Designing a minibinder against FlhD

A phenylalanine on a loop of the flagellar transcriptional regulator FlhD lay within this binding site, flanked by helices bearing both nonpolar and charged side chains. A helical minibinder of 92 residues was varied against that surface. No experimental affinity data support what follows, since structures and outcomes alike were computed.

Target sequence: MDTQDIVSEISELNLTYLMLAQQMLAKDRDAALFRLGISEELADILLTMSPAQIVKLASTNMLLCRFRFDDHAILGLVTQPHRDKGLQQSQMSILLARQAVEQIN

Starting binder sequence: SKKEEEFERILKGFSPAQLVEAFNIGLERFQANFDSPDLGLLEKIYANIVIISRVILEKFEKEGLDPYFIIFVKKSLKVFSRLLKRIRAALQ

Structure prediction before any mutation:
């Protein structure tokens, strides 16, 4: 397996992510900050990046991509009458997802 | 395979939040191992991401998840399907 081919595929993913992140931030900055899980400083940089700068950043051997949970699930945890149970269910669901991914070998 | 069928069955029972988390964990494992010499491990990592991506799109493409995330999952499915095909050929 050629490492350069993998890096090329990583770059394709990174480019898609960065373009989507810019679109998300331009449409609704606060929602995008939550869903991307990035700082306000990074968001301001992403919003001002030119297409050439995005292509250059995408050309790395590191996967840049990050998405957060649905904000409705988090809001539900805060507004539930039994918020401790909702928090436990969210933590359990994260644990179960991690176990499923890590244990299938 | 039987392990892949079991994994897919488990994922089909997941909520949107669980599927997003599984997808993020799959990418995390990929990043941690992208240059690993263990082709069997890489094949499992790529296959998991493909299966997770497919389940997300089957269940939630039209509703229930952020449309920007769905666009990214579609791209991920394409990328990791190519990687999976190539590594399976190398393992023959």
């Amino acid at each position: 397996m050629d490492t350069q081919d993998i890096v090329s595929e990583i770059s394709e993913l990174n480019l898609t992510y960065l373009m989507l992140a810019q679109q998300m931030l331009a449409k609704d900055r606060d929602a995008a900050l939550f869903r991307l899980g990035i700082s306000e400083e990074l968001a301001d940089i992403l919003l001002t990046m030119s297409p050439a700068q995005i292509v250059k950043l995408a050309s790395t051997n590191m996967l840049l991509c990050r998405f957060r949970f649905d904000d409705h699930a988090i809001l539900g945890l805060v507004t539930q009458p039994h918020r401790d149970k909702g928090l436990q269910q969210s933590q359990m669901s994260i644990l179960l997802a991690r176990q499923a991914v890590e244990q299938i070998n | 395979s039987k392990k892949e069928e079991e994994f897919e069955r488990i994922l089909k029972g997941f909520s949107p939040a669980q599927l997003v988390e599984a997808f993020n964990i799959g990418l995390e494992r990929f990043q941690a191992n992208f240059d690993s010499p263990d082709l069997g491990l890489l094949e499992k990592i790529y296959a998991n991401i493909v299966i997770i991506s497919r389940v997300i799109l089957e269940k939630f493409e039209k509703e229930g998840l952020d449309p920007y995330f769905i666009i990214f999952v579609k791209k991920s499915l394409k990328v990791f399907s190519r990687l999976l095909k190539r590594i399976r050929a190398a393992l023959q």

In the starting model, the binder's F72 rested on that phenylalanine, the target's F67. Every change below was made in the binder, and each variant was compared with the working design, meaning the best one up to that point.

Following I25A, the complex was predicted to be much less stable. In the binder's second helix, I25 had packed against target A97, R98 and V101, whereas the alanine variant could not be placed with confidence. A lone methyl group probably left too much of that patch uncovered.

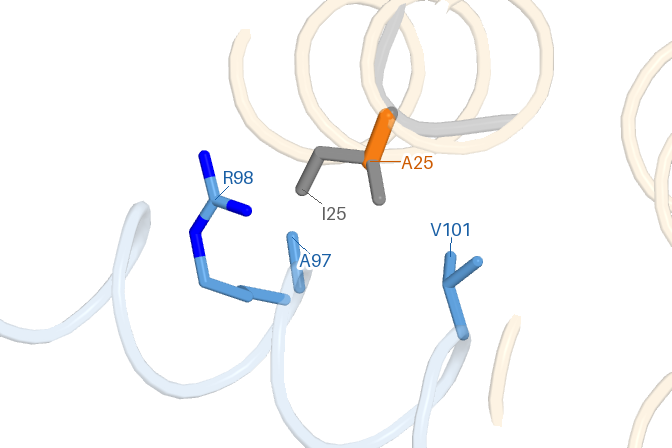
I25A overlaid on the earlier pose near target A97, R98 and V101, with the old side chain gray, the new one orange and target residues blue. Dashes in these pictures mark polar contacts in a single prediction; the description keeps to bonds found in a majority of the models.

For the Q18G+V79M variant, the predicted strength of binding shrank sharply. Q18, in the second helix, had leaned on target S93, and V79, in the fourth, on target E9, E12 and L13. No reliable pose emerged. Glycine can loosen a helix and methionine may have crowded its neighbors, but their effects could not be separated.

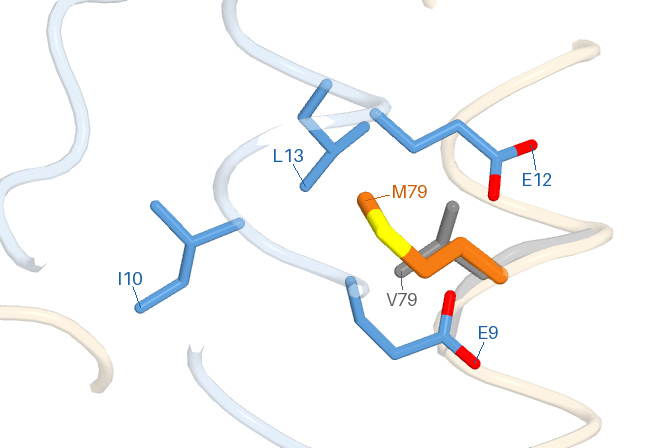
V79M overlaid on the earlier pose, with target E9, I10, E12 and L13.

Owing to F14Y+I25T, the modelled complex weakened greatly. The loop residue F14 had covered target A97 and A100, beside the patch held by I25, and the variant's placement was uncertain. Both changes brought hydroxyl groups to a largely nonpolar surface, where burying them may have been costly.

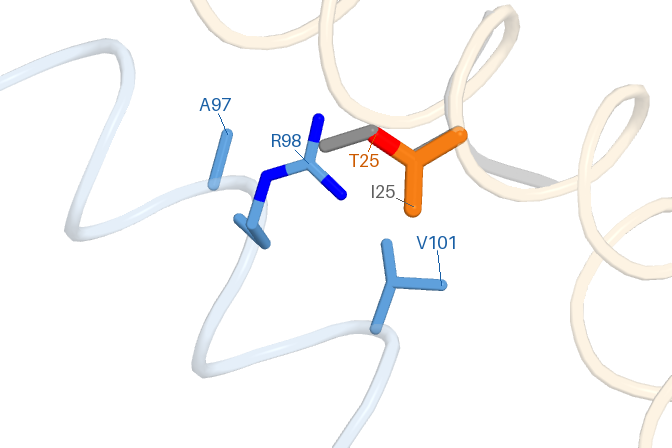
I25T overlaid on the earlier pose, with target A97, R98 and V101.

Once F7M+F34K was introduced, the binder was expected to hold the target far more loosely. F7, in the first helix, had lain against target A100, V101 and I104, and the loop residue F34 against target I6, I10 and N61. The model settled on no trustworthy arrangement. Flexible chains, one of them charged, were probably poor substitutes for broad rings.

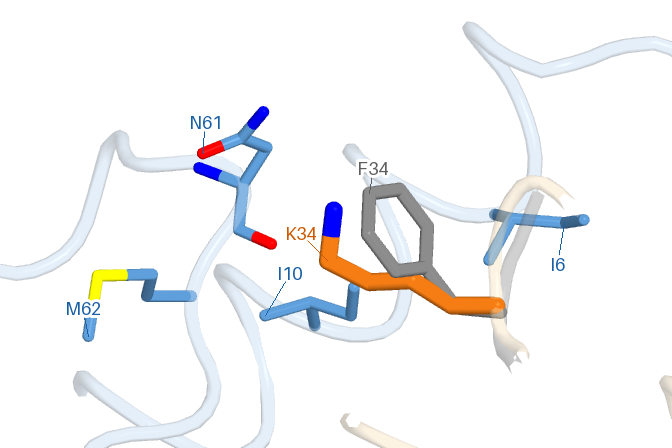
F34K overlaid on the earlier pose, with target I6, I10, N61 and M62.

Following A17S+S76V, the complex was computed to be more stable. In the second helix, A17 had only grazed target F69, whereas serine packed against it and hydrogen-bonded to target D71, through the backbone as well. In the fourth helix, V76 rested on target L13, which serine had hardly reached. Binder S15 also gained a hydrogen bond to D71, although binder F72 lost L13. Either the polar anchor or the added nonpolar bulk could have helped, and both changes entered the working design.

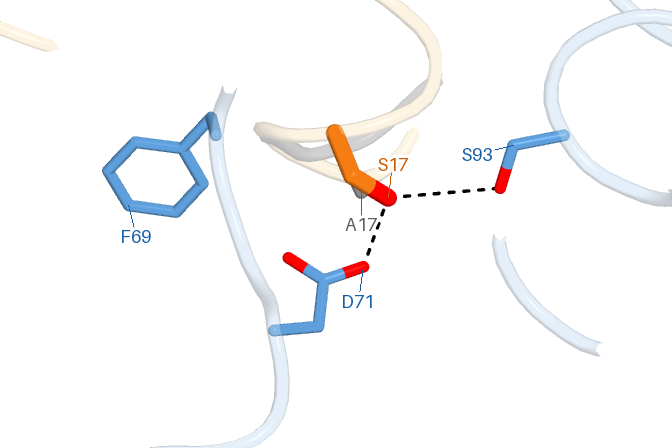
A17S with target F69, D71 and S93.

For the F7I variant, binding strength was predicted to fall. Phenylalanine had spanned target A100, V101 and I104, while isoleucine met Q103 and I104. The shorter, branched side chain apparently traded nonpolar partners for a more polar one, so hydrophobicity alone was not enough.

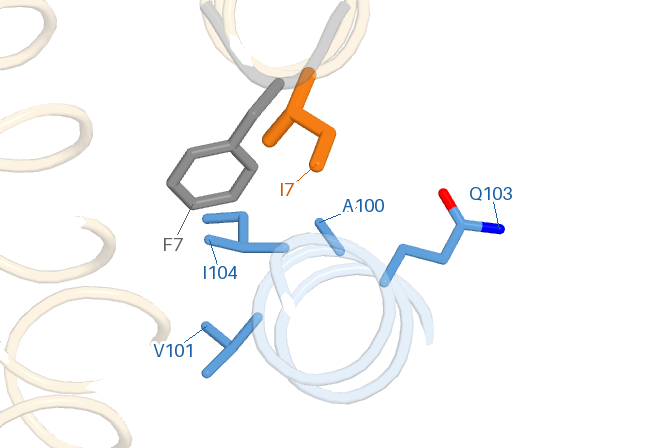
F7I with target A100, V101, Q103 and I104.

Owing to F14I, the complex weakened in the prediction. The ring had covered target A97 and A100, but isoleucine found no lasting partner, and the salt bridge from binder E28 to target R98 disappeared. Alanines offer little protruding surface, so reaching them probably took a large side chain.

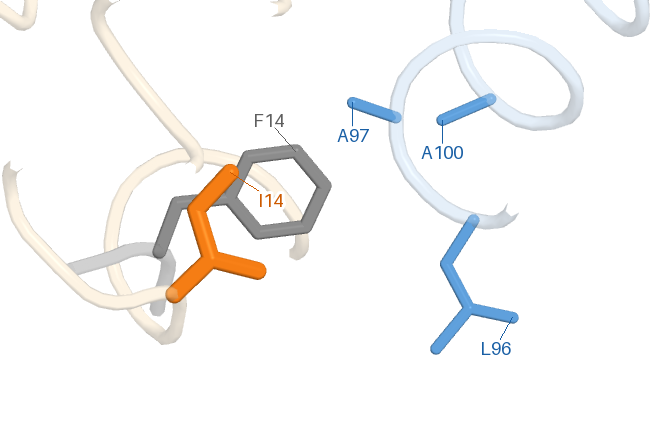
F14I with target L96, A97 and A100.

With Y68L+R82L in place, the binder was modelled as binding much more loosely. Both positions lay in the fourth helix. Y68 had packed on target M24 and K27, and leucine kept only M24. R82 had formed salt bridges with target E9 and E12, which an uncharged leucine could not replace. Lost reach and lost charge pairing were both plausible causes.

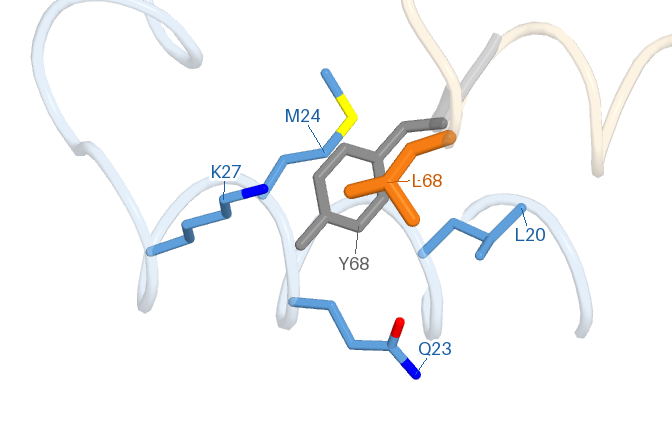
Y68L with target L20, Q23, M24 and K27.

Following E28H+I87S, the predicted complex was less stable. Histidine gave up the salt bridge between E28 and target R98, and near the end of the fourth helix, serine only brushed target M1, where isoleucine had packed. Binder R86 also lost its salt bridge to target D5, and some hydrogen bonds to target D71 vanished. Removing the acid opposite an arginine was a likely cost, though it was not tested alone.

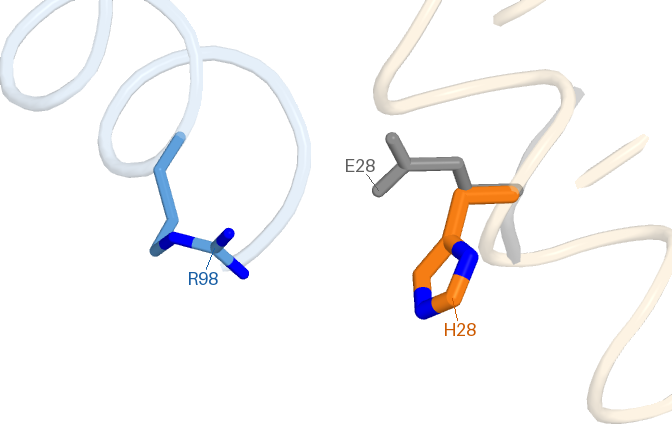
E28H with target R98.

For the F14Y+F30L variant, computed binding strength dropped steeply. Tyrosine lay against target L96 instead of A97 and A100. In the second helix, F30 had bridged target I6, I10 and L63, while leucine reached only L63. Binder S15 and S17 lost their hydrogen bonds to target D71 too. Both variants containing F14Y thus fared badly, but each carried another change that could have been responsible.

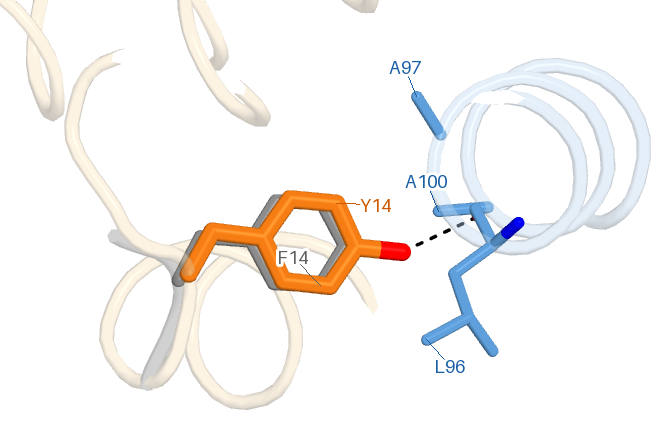
F14Y with target L96, A97 and A100.

Owing to F34Y, the modelled complex strengthened. Tyrosine kept the packing on target I6 and I10, extended it to T3, and hydrogen-bonded to N61, against which phenylalanine had merely rested. Unlike the earlier lysine, it preserved the ring, and its hydroxyl presumably paid its way by finding a polar partner. The change was carried forward.

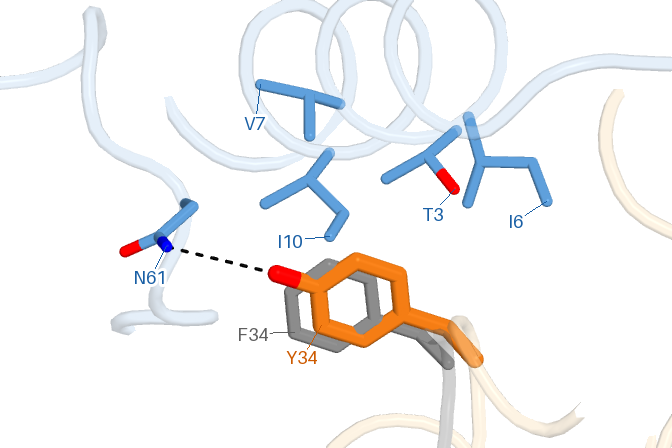
F34Y with target T3, I6, V7, I10 and N61.

Once Y68D+Q92S was made, the binder was predicted to bind far more loosely. Y68 had been lying across target Q23, M24 and K27, while the terminal Q92 had no regular partner. The variant yielded no dependable pose. Suspicion fell mainly on the short, charged aspartate, which could hardly cover a methionine as a ring did.

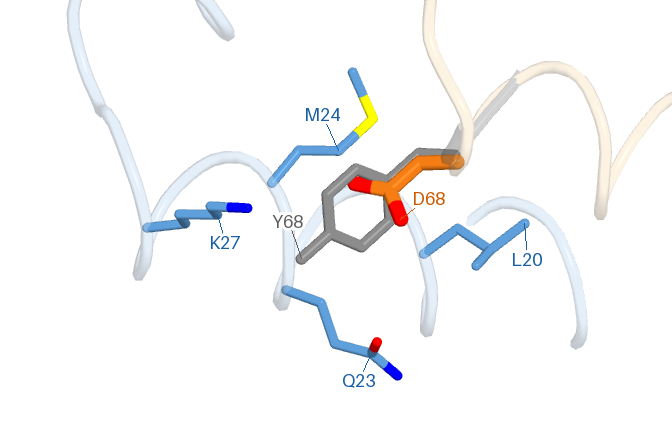
Y68D overlaid on the earlier pose, with target L20, Q23, M24 and K27.

Following I25V, the complex was expected to be less stable. Valine retained target R98 and V101 but lost A97, which binder Q18 and E21 now touched instead. Some hydrogen bonds to target D71 also went. Taken with the alanine and threonine variants, this suggested that the patch needed the full nonpolar bulk of isoleucine, down to a single carbon.

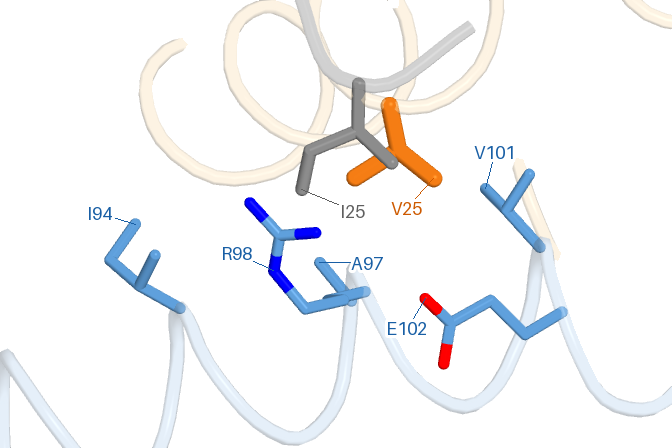
I25V with target I94, A97, R98, V101 and E102.

For the Q31M+D35G variant, predicted binding strength shrank greatly. Q31, in the second helix, had hydrogen-bonded to the backbone of target N61 and L63. Methionine packed on target I10, M62 and L63 but could not supply those bonds. In the adjoining loop, glycine lost the faint contact of D35 with target T3. Extra packing seemingly did not compensate for leaving backbone groups unpaired, although a more flexible loop may also have mattered.

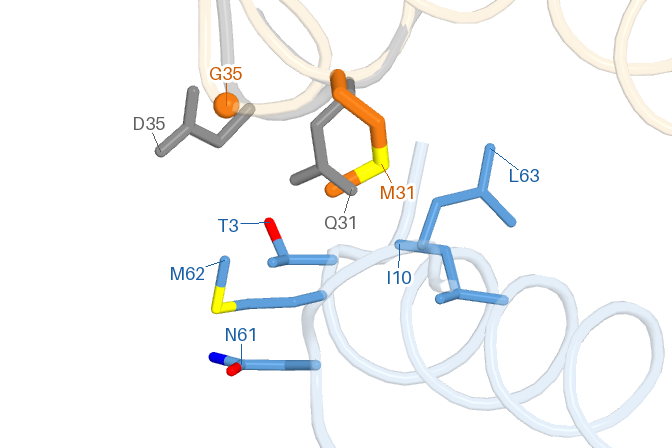
Q31M+D35G with target T3, I10, N61, M62 and L63.

Owing to V50L+I87L, the complex was computed to strengthen. Position 50, in the third helix, had no steady contact before or after. I87 had by now lost its hold on the target, and leucine just skimmed target M1. Elsewhere, binder F72 gained target L13 as binder F80 lost it, and binder L83 gained target E9. These contacts did not clearly explain the improvement, though leucine generally suits helices better than valine or isoleucine. Both changes joined the working design.

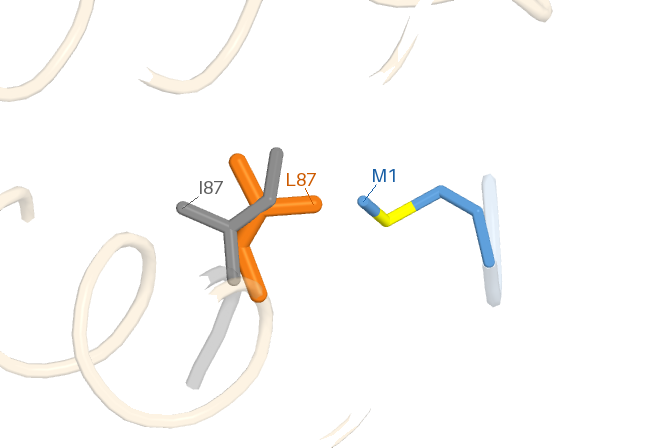
I87L with target M1.

With S17E+L39D introduced, the binder was modelled as binding more loosely. S17 had packed on target F69 and hydrogen-bonded to target D71 and S93. Glutamate lost all of this and sat near the like charge of target D70. Position 39, in the third helix, made no steady contact in either form, so repulsion and lost hydrogen bonds at position 17 were the likelier explanation.

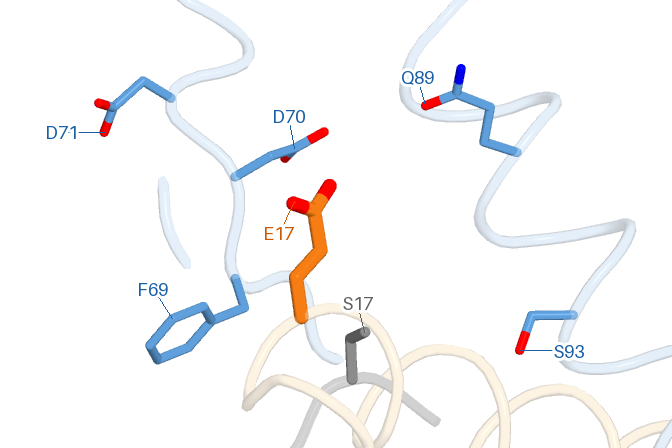
S17E with target F69, D70, D71, Q89 and S93.

Following F60K+F80W, the predicted complex was far less stable. F60, in the third helix, had packed on target F69, while F80, in the fourth, scarcely met target L13. No credible pose was found. Lysine removed an aromatic contact and tryptophan may have been too bulky to fit, but neither was tried alone.

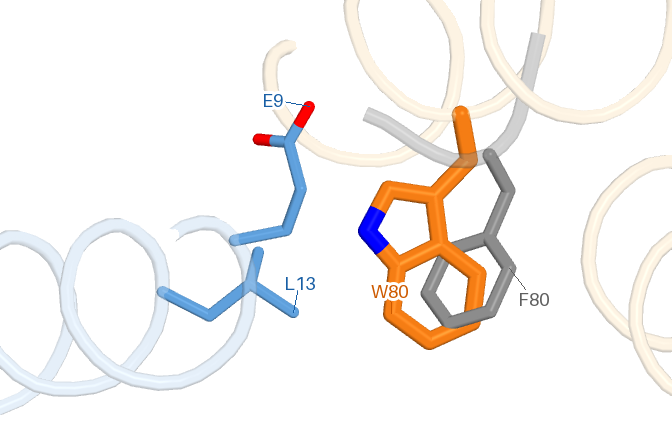
F80W overlaid on the earlier pose, with target E9 and L13.

The best design overall therefore carried A17S+S76V+F34Y+V50L+I87L. It was predicted to bind far better than the starting design, with a confidently modelled interface.

Final binder sequence: SKKEEEFERILKGFSPSQLVEAFNIGLERFQANYDSPDLGLLEKIYANILIISRVILEKFEKEGLDPYFIIFVKKVLKVFSRLLKRLRAALQ

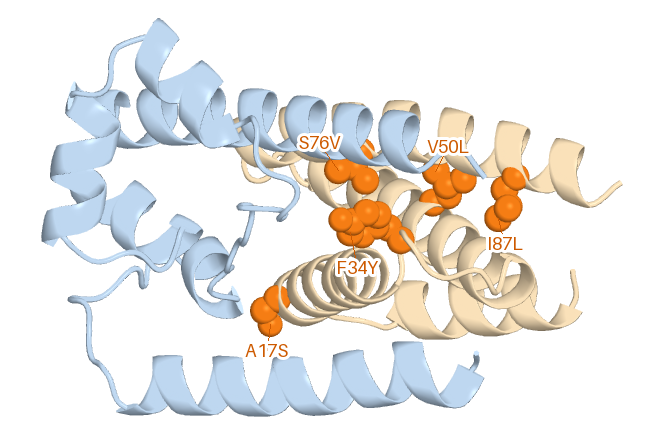
The whole final complex, with the target pale blue, the binder pale orange and side chains that differ from the start shown as orange spheres.

The predictions favored large nonpolar side chains along the target helix running from A97 to I104. The clearest evidence came from single changes, which supported phenylalanine at binder positions 7 and 14 and isoleucine at 25. At binder position 34 they favored tyrosine, whose ring covered target I6 and I10 while it hydrogen-bonded to N61. Paired changes suggested keeping the rings of binder F30, F60 and Y68. Binder F72 covered the surface around target F67 but was never varied.

Among polar contacts, again judged from paired changes, the predictions favored a small hydrogen-bonding residue at binder position 17 facing target D71, glutamine at 31 for the target's loop backbone, an acid at 28 opposite target R98, and a base at 82 opposite target E9 and E12. They disfavored shrinking the nonpolar anchors, replacing rings with charged side chains, exchanging backbone hydrogen bonds for packing, and placing an acid beside target D70 and D71.